The binder, an antibody Fv, covers an acidic, loop-rich surface dotted with aromatic side chains on a Knr4/Smi1-like domain-containing protein from an unclassified Nostoc.

Target sequence: MEFRKKFEMMTEKLQANRNVKIIKLAFNRQATEKELVMARNYANRELPTEVERFFREMNGFSMEWEHTIEAIKEDDDSDKGYINILPIQEIFRDWKNTTWFDTGDAEEYKGVLPMDFFIPEACAAFYQHPEQELQNTIYYHYFGEDLLNTRYTFLEYIDRLIEARGYFYWIHTLCNGFEENLTVEGFRRKMPLIFDDYNDHLFHPISAG

Starting heavy and light chains: VH: DVQLQESGPSLVKPSQTLSLTCSVTGDSISSGFWSWIRKFPGNRLEYMGFVLNKGYTRYNPSLKSRISITRDTSKNQYYLDLNSVTTEDTATYYCANLGFNYWGQGTLVTVSA VL: DIVLTQSPATLSVTPGNSVSLSCRASQSVSYFLHWYQQKSHESPRLLIKYANRLLSGIPSRFSGSGSGTDFTLSINSVETEDFGMYFCQQRNEHYKTFGGGTKLEIK

Here is the predicted structure of the unmutated complex.
Amino acid sequence: MEFRKKFEMMTEKLQANRNVKIIKLAFNRQATEKELVMARNYANRELPTEVERFFREMNGFSMEWEHTIEAIKEDDDSDKGYINILPIQEIFRDWKNTTWFDTGDAEEYKGVLPMDFFIPEACAAFYQHPEQELQNTIYYHYFGEDLLNTRYTFLEYIDRLIEARGYFYWIHTLCNGFEENLTVEGFRRKMPLIFDDYNDHLFHPISAG
Amino acid sequence: DVQLQESGPSLVKPSQTLSLTCSVTGDSISSGFWSWIRKFPGNRLEYMGFVLNKGYTRYNPSLKSRISITRDTSKNQYYLDLNSVTTEDTATYYCANLGFNYWGQGTLVTVSA
Amino acid sequence: DIVLTQSPATLSVTPGNSVSLSCRASQSVSYFLHWYQQKSHESPRLLIKYANRLLSGIPSRFSGSGSGTDFTLSINSVETEDFGMYFCQQRNEHYKTFGGGTKLEIK
């Protein structure tokens, strides 16, 4: 299991890091064929190979951690990391009354399929507007407001997620227009202090095309 | 058609808790973002915070020691409690579903001895 | 904490003339800046999202521009229903703050 092993290695490094305390950690079981069929039926197509392979290895994953470095502690979510990859059969469904509402939301929010539901108000998501093709890239959604195409594939998102360890709003580093955002400034300032193997090369937006 | 309506006392004494109710019709509060905003004399608006499904909250840092936003999905209502009020908390209080362009009419709360 | 400074505090205009309202942020908010209108005895109304995206149903005489720290709301040929308060709002933090407002009034 290639993906499962990568997540295990990441969590083992976190457990060994004296600057980190893991608060919550759960590896989900493998997805069943029935659950994969439900997702394909919703999408009305085969899913990207890497997506199905990931969920066959691990049907979701959750983790919460916090850093313990007093000099930079702010006593809020900016001290923490969050990952919440949902089971595949929970991702590929109608998200009415969570990501979109009859009450005047933009039509575009109907396409949001939360995948990494890392905090209650925001997610990294697959995107498929009803009656349209599933997009091959991961979107960032702040519910009711932001909807941004990162232009990274699922595999590219997962690679970056592992390197970021799910640090609070790390996904903003992948979004055009967030370069001066306080969450990105915080990410770039704090990650090298928490993790001695931090490398900034993965964390940049792709130019809008 | 979604409607929000604030209710509660119009007068609160200093050091007491200001408690308001937002009643929502035309949609269920079991999902979405349900927030409180206030407008001070002199027209300054302040975002206070929100509650969403399962009772998760996020508050303006300047208020987080005094504020509580809760909900009762069986009544389709959500609530504001602001502790230890002073005359500086005199404002018109609005409930709103931010991101969806729906606001209540507002209710003036005066804090005075 | 990001402070939004709106100027002028009051702007008097004769209907038919055009105006520009300024919002300046203490730190960059990129394009994550919204504009609200509040008429007398009404609730605030969202006009513009993301600096320049006009919401459906808002008259085309309204427009927004700017990014980073300096933002402008423009009203071409002001109409009598346009008088009231205008607020900018940012969300380039994990919570929202508003500017102090500009009162648009008849000259």

All structures and binding effects here are model predictions, not experimental findings. Numbering runs sequentially along each chain. Binder residues are marked heavy or light, and all others belong to the target. Each variant is built on and compared with the current lead, initially the starting design.

Q: What does heavy L52Y in CDR-H2 do?

A: It is predicted to impair binding. The leucine rests against P120, whereas the tyrosine variant cannot be placed reliably on the target. The larger ring may not fit here, and the swap is dropped.

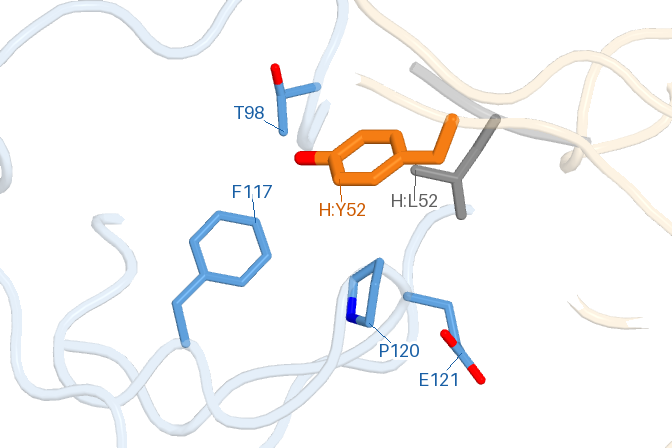
Heavy L52Y near target P120 and E121, with the old side chain gray, the new one orange and target residues blue. Here and below, any dashes link polar atoms that lie close in one sampled model; the discussion ignores those that don't recur across predictions.

Q: How does heavy S31I/light N92Y fare?

A: It is a far better predicted binder and becomes the current lead. In CDR-H1, isoleucine keeps serine's contact with N97 and adds nonpolar F101. In CDR-L3, asparagine reached only N181, while tyrosine lies against G177, F178, E180 and N181 and hydrogen-bonds to that loop's backbone. Both plausibly bury more surface, but this variant cannot divide the credit.

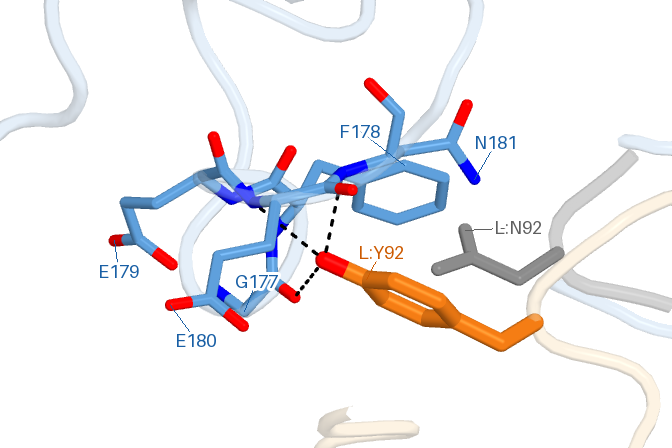
Light N92Y beside the target loop from G177 to N181.

Q: What about heavy L98K in CDR-H3?

A: The swap is expected to help and is carried forward. Leucine only grazed F143 and E145. Lysine lies along Y142 and E145 and hydrogen-bonds to the F143 backbone, so its reach and polar tip probably suit this acidic spot.

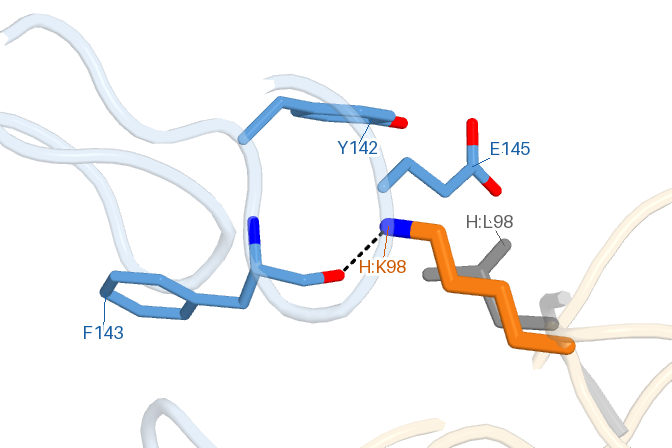
Heavy L98K with target Y142, F143 and E145.

Q: What follows from heavy L52P/Y56E with light K49Y?

A: The set is predicted to impair binding severely and is discarded. Heavy L52 and Y56 covered P120, the latter also E121, while framework light K49 brushed Y109. No dependable binding mode remains. A glutamate near E121 could be repelled, but no swap can be singled out.

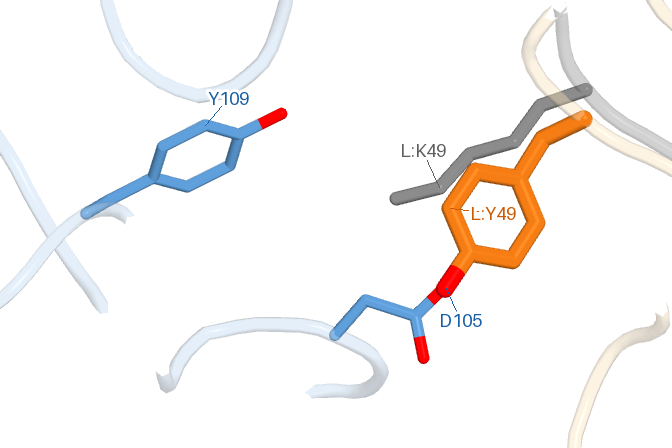
Light K49Y near target D105 and Y109, with the variant laid onto the earlier pose.

Q: How does light E93D/K96R in CDR-L3 compare?

A: It is a poorer predicted binder, so the current lead stays. Arginine preserves lysine's salt bridge to E145 and adds contact with Y142. Aspartate loses glutamate's hold on L182, including a hydrogen bond to its backbone. The shorter reach may explain the decline.

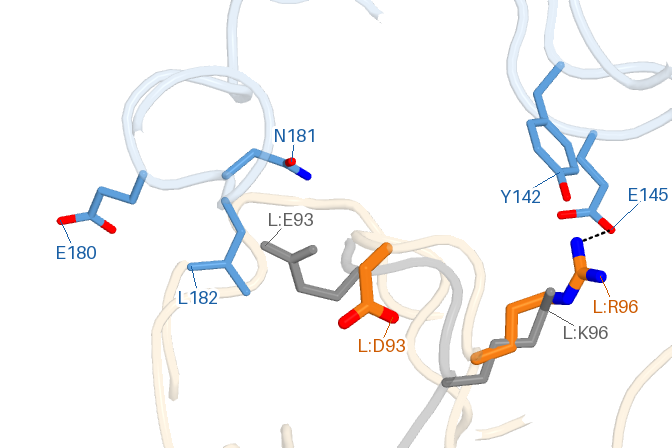
Light E93D/K96R with target Y142, E145, N181 and L182.

Q: What does light Y50K in CDR-L2 change?

A: Predicted binding is about the same, and the swap is not adopted. Both residues hydrogen-bond to the E145 backbone, but lysine gives up tyrosine's bond to D146, apparently at little cost.

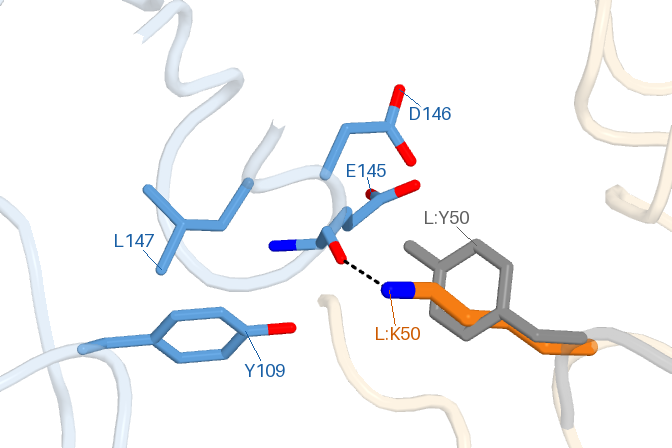
Light Y50K beside target E145 and D146.

Q: And heavy I31W?

A: It is expected neither to help nor to hurt, so isoleucine stays. Tryptophan meets N97 just as isoleucine does, and its extra bulk finds no new partner.

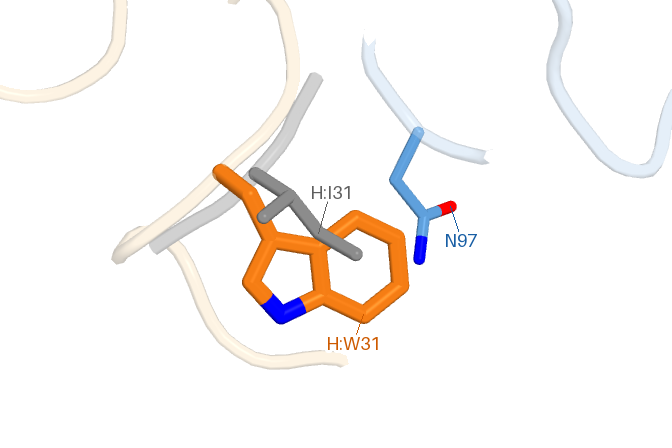
Heavy I31W next to target N97.

Q: What happens with light S56K/Y92P/E93D?

A: These swaps are expected to hurt and are left behind. Light position 56, in CDR-L2, has no lasting target contact either way. Proline surrenders tyrosine's network across G177 to N181, and aspartate again lets go of L182. The CDR-L3 losses are the likely cause.

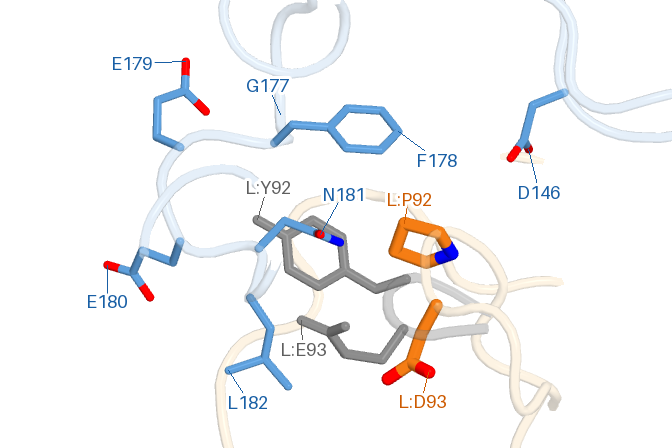
Light Y92P/E93D by target G177 to L182.

Q: Where does heavy R58K with light E93H/Y95V land?

A: Predicted binding is essentially unchanged, and the current lead stands. In CDR-H2, lysine keeps arginine's salt bridge to E121 but loses the one to D77. Histidine touches N181 and L182 without glutamate's backbone bond, and valine gives up a marginal L182 contact. Keeping the E121 pairing and some cover on L182 may be enough.

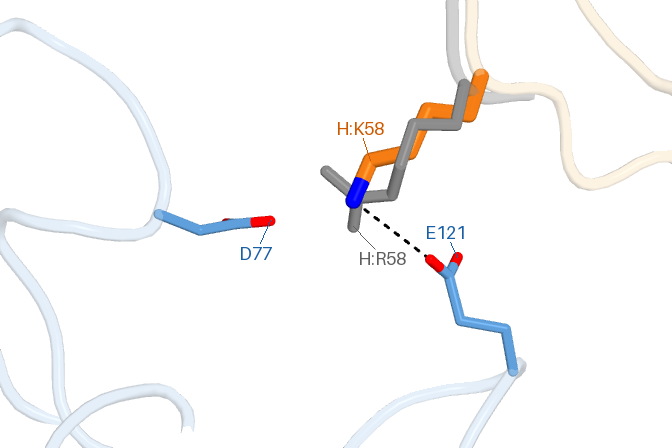
Heavy R58K with target D77 and E121.

Q: What comes of heavy N53Y/K98L with light Y50K?

A: The combination is predicted to improve binding greatly and becomes the current lead. In CDR-H2, heavy N53 only skimmed N97, while tyrosine settles against P120, a good partner for an aromatic ring. Heavy L98 keeps Y142 but loses lysine's F143 and E145 contacts. Light K50 holds the E145 backbone and now forms a salt bridge with D146.

Light Y50K alone was neutral, and heavy K98L undoes an earlier gain. That points toward heavy N53Y, though the swaps may depend on one another.

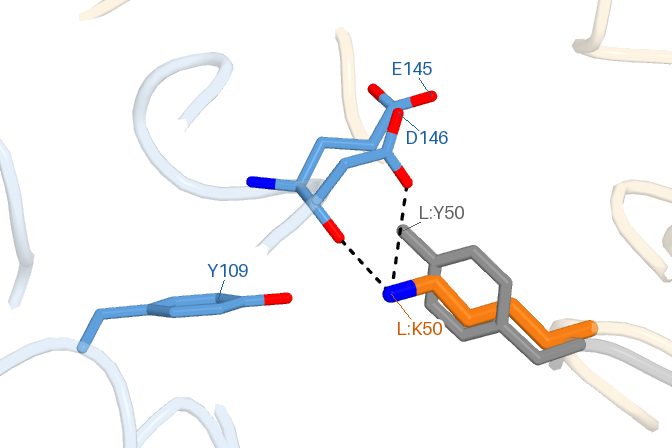
Light Y50K with target Y109, E145 and D146.

Q: What is the effect of light Y92S?

A: It makes a much poorer predicted binder and is rejected. Tyrosine contacts G177, F178, E180 and N181, while with serine the model finds no convincing complex. This lone swap suggests that the large side chain anchors the interface.

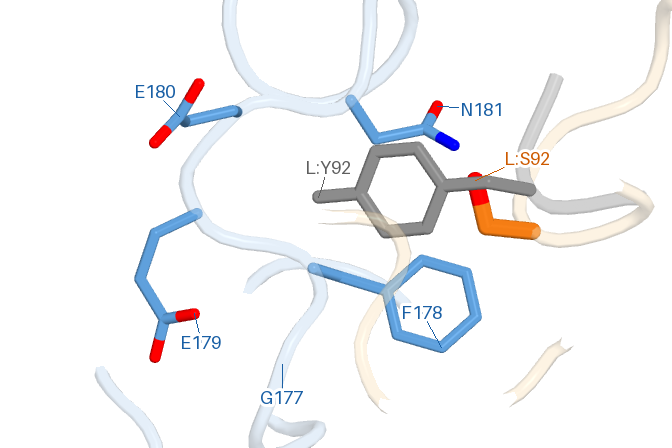
Light Y92S by target G177 to N181, with the variant laid onto the earlier pose.

Q: How does heavy D27G/L52F/Y56G perform?

A: It is expected to hurt badly and is not kept. Heavy D27, in CDR-H1, had only a faint contact with T103 to lose. Phenylalanine retains leucine's P120 contact but not E121, and glycine abandons both. Uncovering this patch probably accounts for much of the loss.

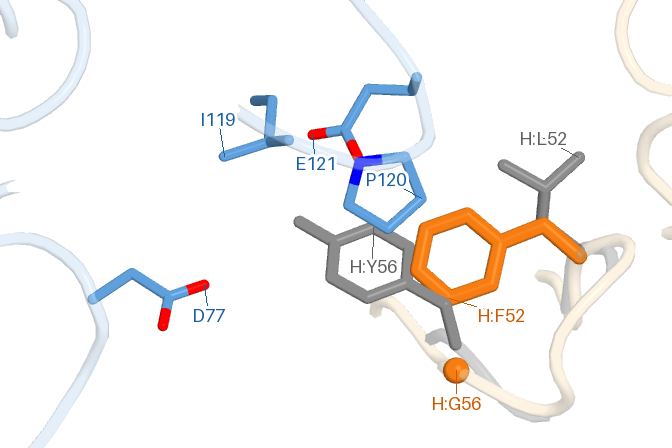
Heavy L52F/Y56G around target P120 and E121.

Q: What about heavy R58F/light S28N?

A: The pair is predicted to impair binding sharply, leaving the current lead in place. Arginine paired with E121, and the CDR-L1 serine bonded to E180 through its own backbone. The variant has no trustworthy placement. Phenylalanine cannot form a salt bridge, making it the likelier culprit, though neither swap is tested alone.

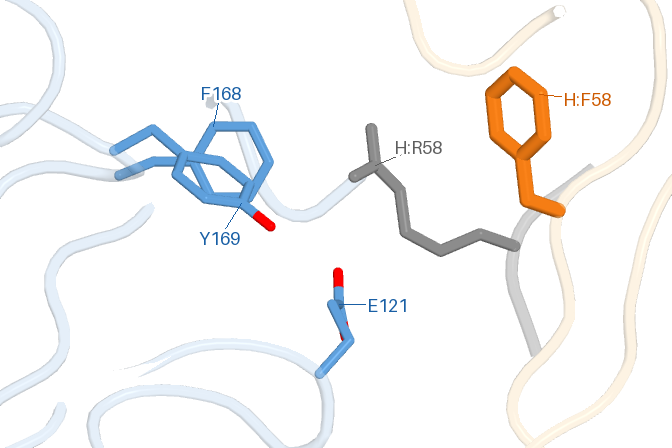
Heavy R58F near target E121, F168 and Y169.

Q: What results from light K50N/Y92Q/E93Y?

A: This is a far poorer predicted binder and is set aside. Asparagine loses lysine's bonds to E145 and D146, glutamine keeps only N181 from the old tyrosine's loop contacts, and light Y93 trades N181 and L182 for F168 and T183. The binder shifts position, perhaps because several holds weaken together.

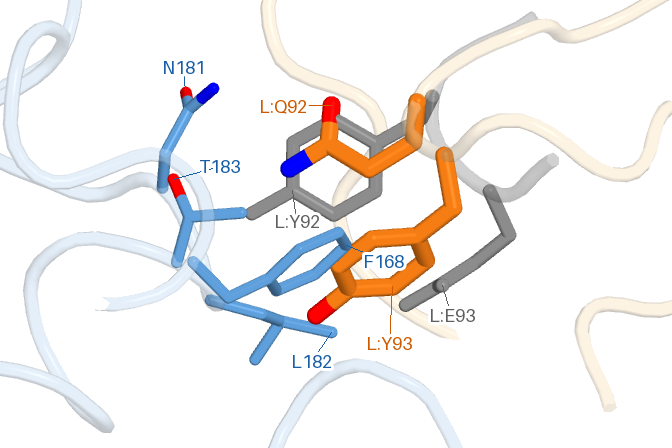
Light Y92Q/E93Y near target F168 and N181 to T183, with the old binder laid onto the new pose.

Q: How does light Y92N turn out?

A: Restoring the starting residue is expected to hurt greatly, so tyrosine stays. Without its spread across G177 to N181, the modelled docking becomes uncertain. As with serine, a small polar group seems unable to replace the ring.

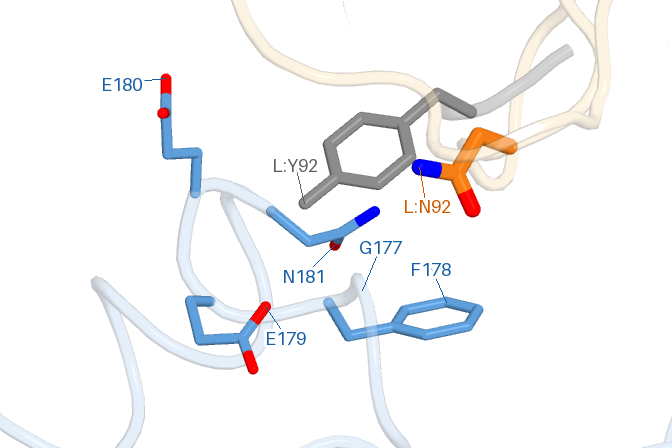
Light Y92N by target G177 to N181, with the variant laid onto the earlier pose.

Q: What does heavy F33L/light K50Y do?

A: It is predicted to impair binding heavily and is dropped. The CDR-H1 phenylalanine nestles among E121, Y142 and F143, whereas leucine scarcely reaches F143. Light Y50 replaces the D146 salt bridge with a backbone hydrogen bond. Tyrosine and lysine were interchangeable there in an earlier lead, so suspicion falls on the lost heavy-chain ring.

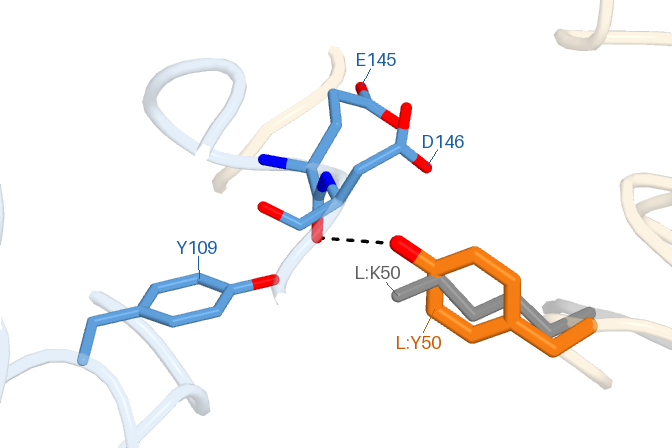
Light K50Y near target E145 and D146.

The best design overall carries heavy S31I/N53Y and light Y50K/N92Y, with heavy position 98 back at leucine. It is a far better predicted binder than the start, and its interface is modelled with confidence.

Final sequences: VH: DVQLQESGPSLVKPSQTLSLTCSVTGDSISIGFWSWIRKFPGNRLEYMGFVLYKGYTRYNPSLKSRISITRDTSKNQYYLDLNSVTTEDTATYYCANLGFNYWGQGTLVTVSA VL: DIVLTQSPATLSVTPGNSVSLSCRASQSVSYFLHWYQQKSHESPRLLIKKANRLLSGIPSRFSGSGSGTDFTLSINSVETEDFGMYFCQQRYEHYKTFGGGTKLEIK

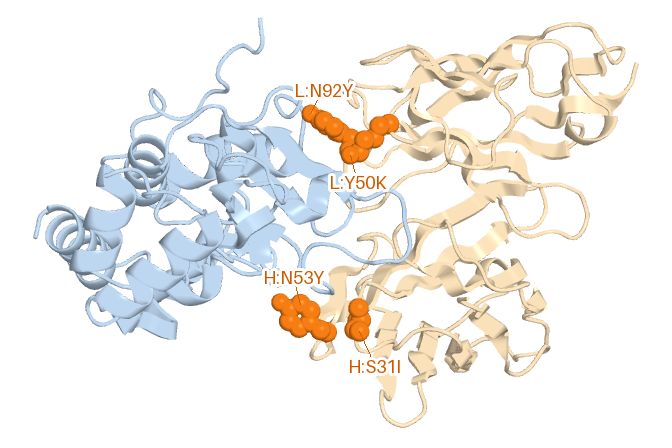
The final complex, with the target pale blue, the binder pale orange and side chains that differ from the start as orange spheres.

The predictions most clearly favor tyrosine at light 92, covering the G177 to N181 loop and bonding to its backbone. Around P120, E121, Y142 and F143, they favor leucine at heavy 52 and, on evidence from combined swaps, aromatic rings at heavy 33, 53 and 56. Heavy 31 accepts isoleucine or tryptophan beside N97.

The target's acidic residues appear to suit positive partners: heavy 58 for E121, light R91 for E145, and light K50 for D146, although tyrosine also served at light 50. Light 93 seems to need enough reach to touch L182.

The predictions argue against small polar residues at light 92 and tyrosine at heavy 52. Less directly, they discourage stripping rings from the P120 and F143 patch or removing the positive charge facing E121.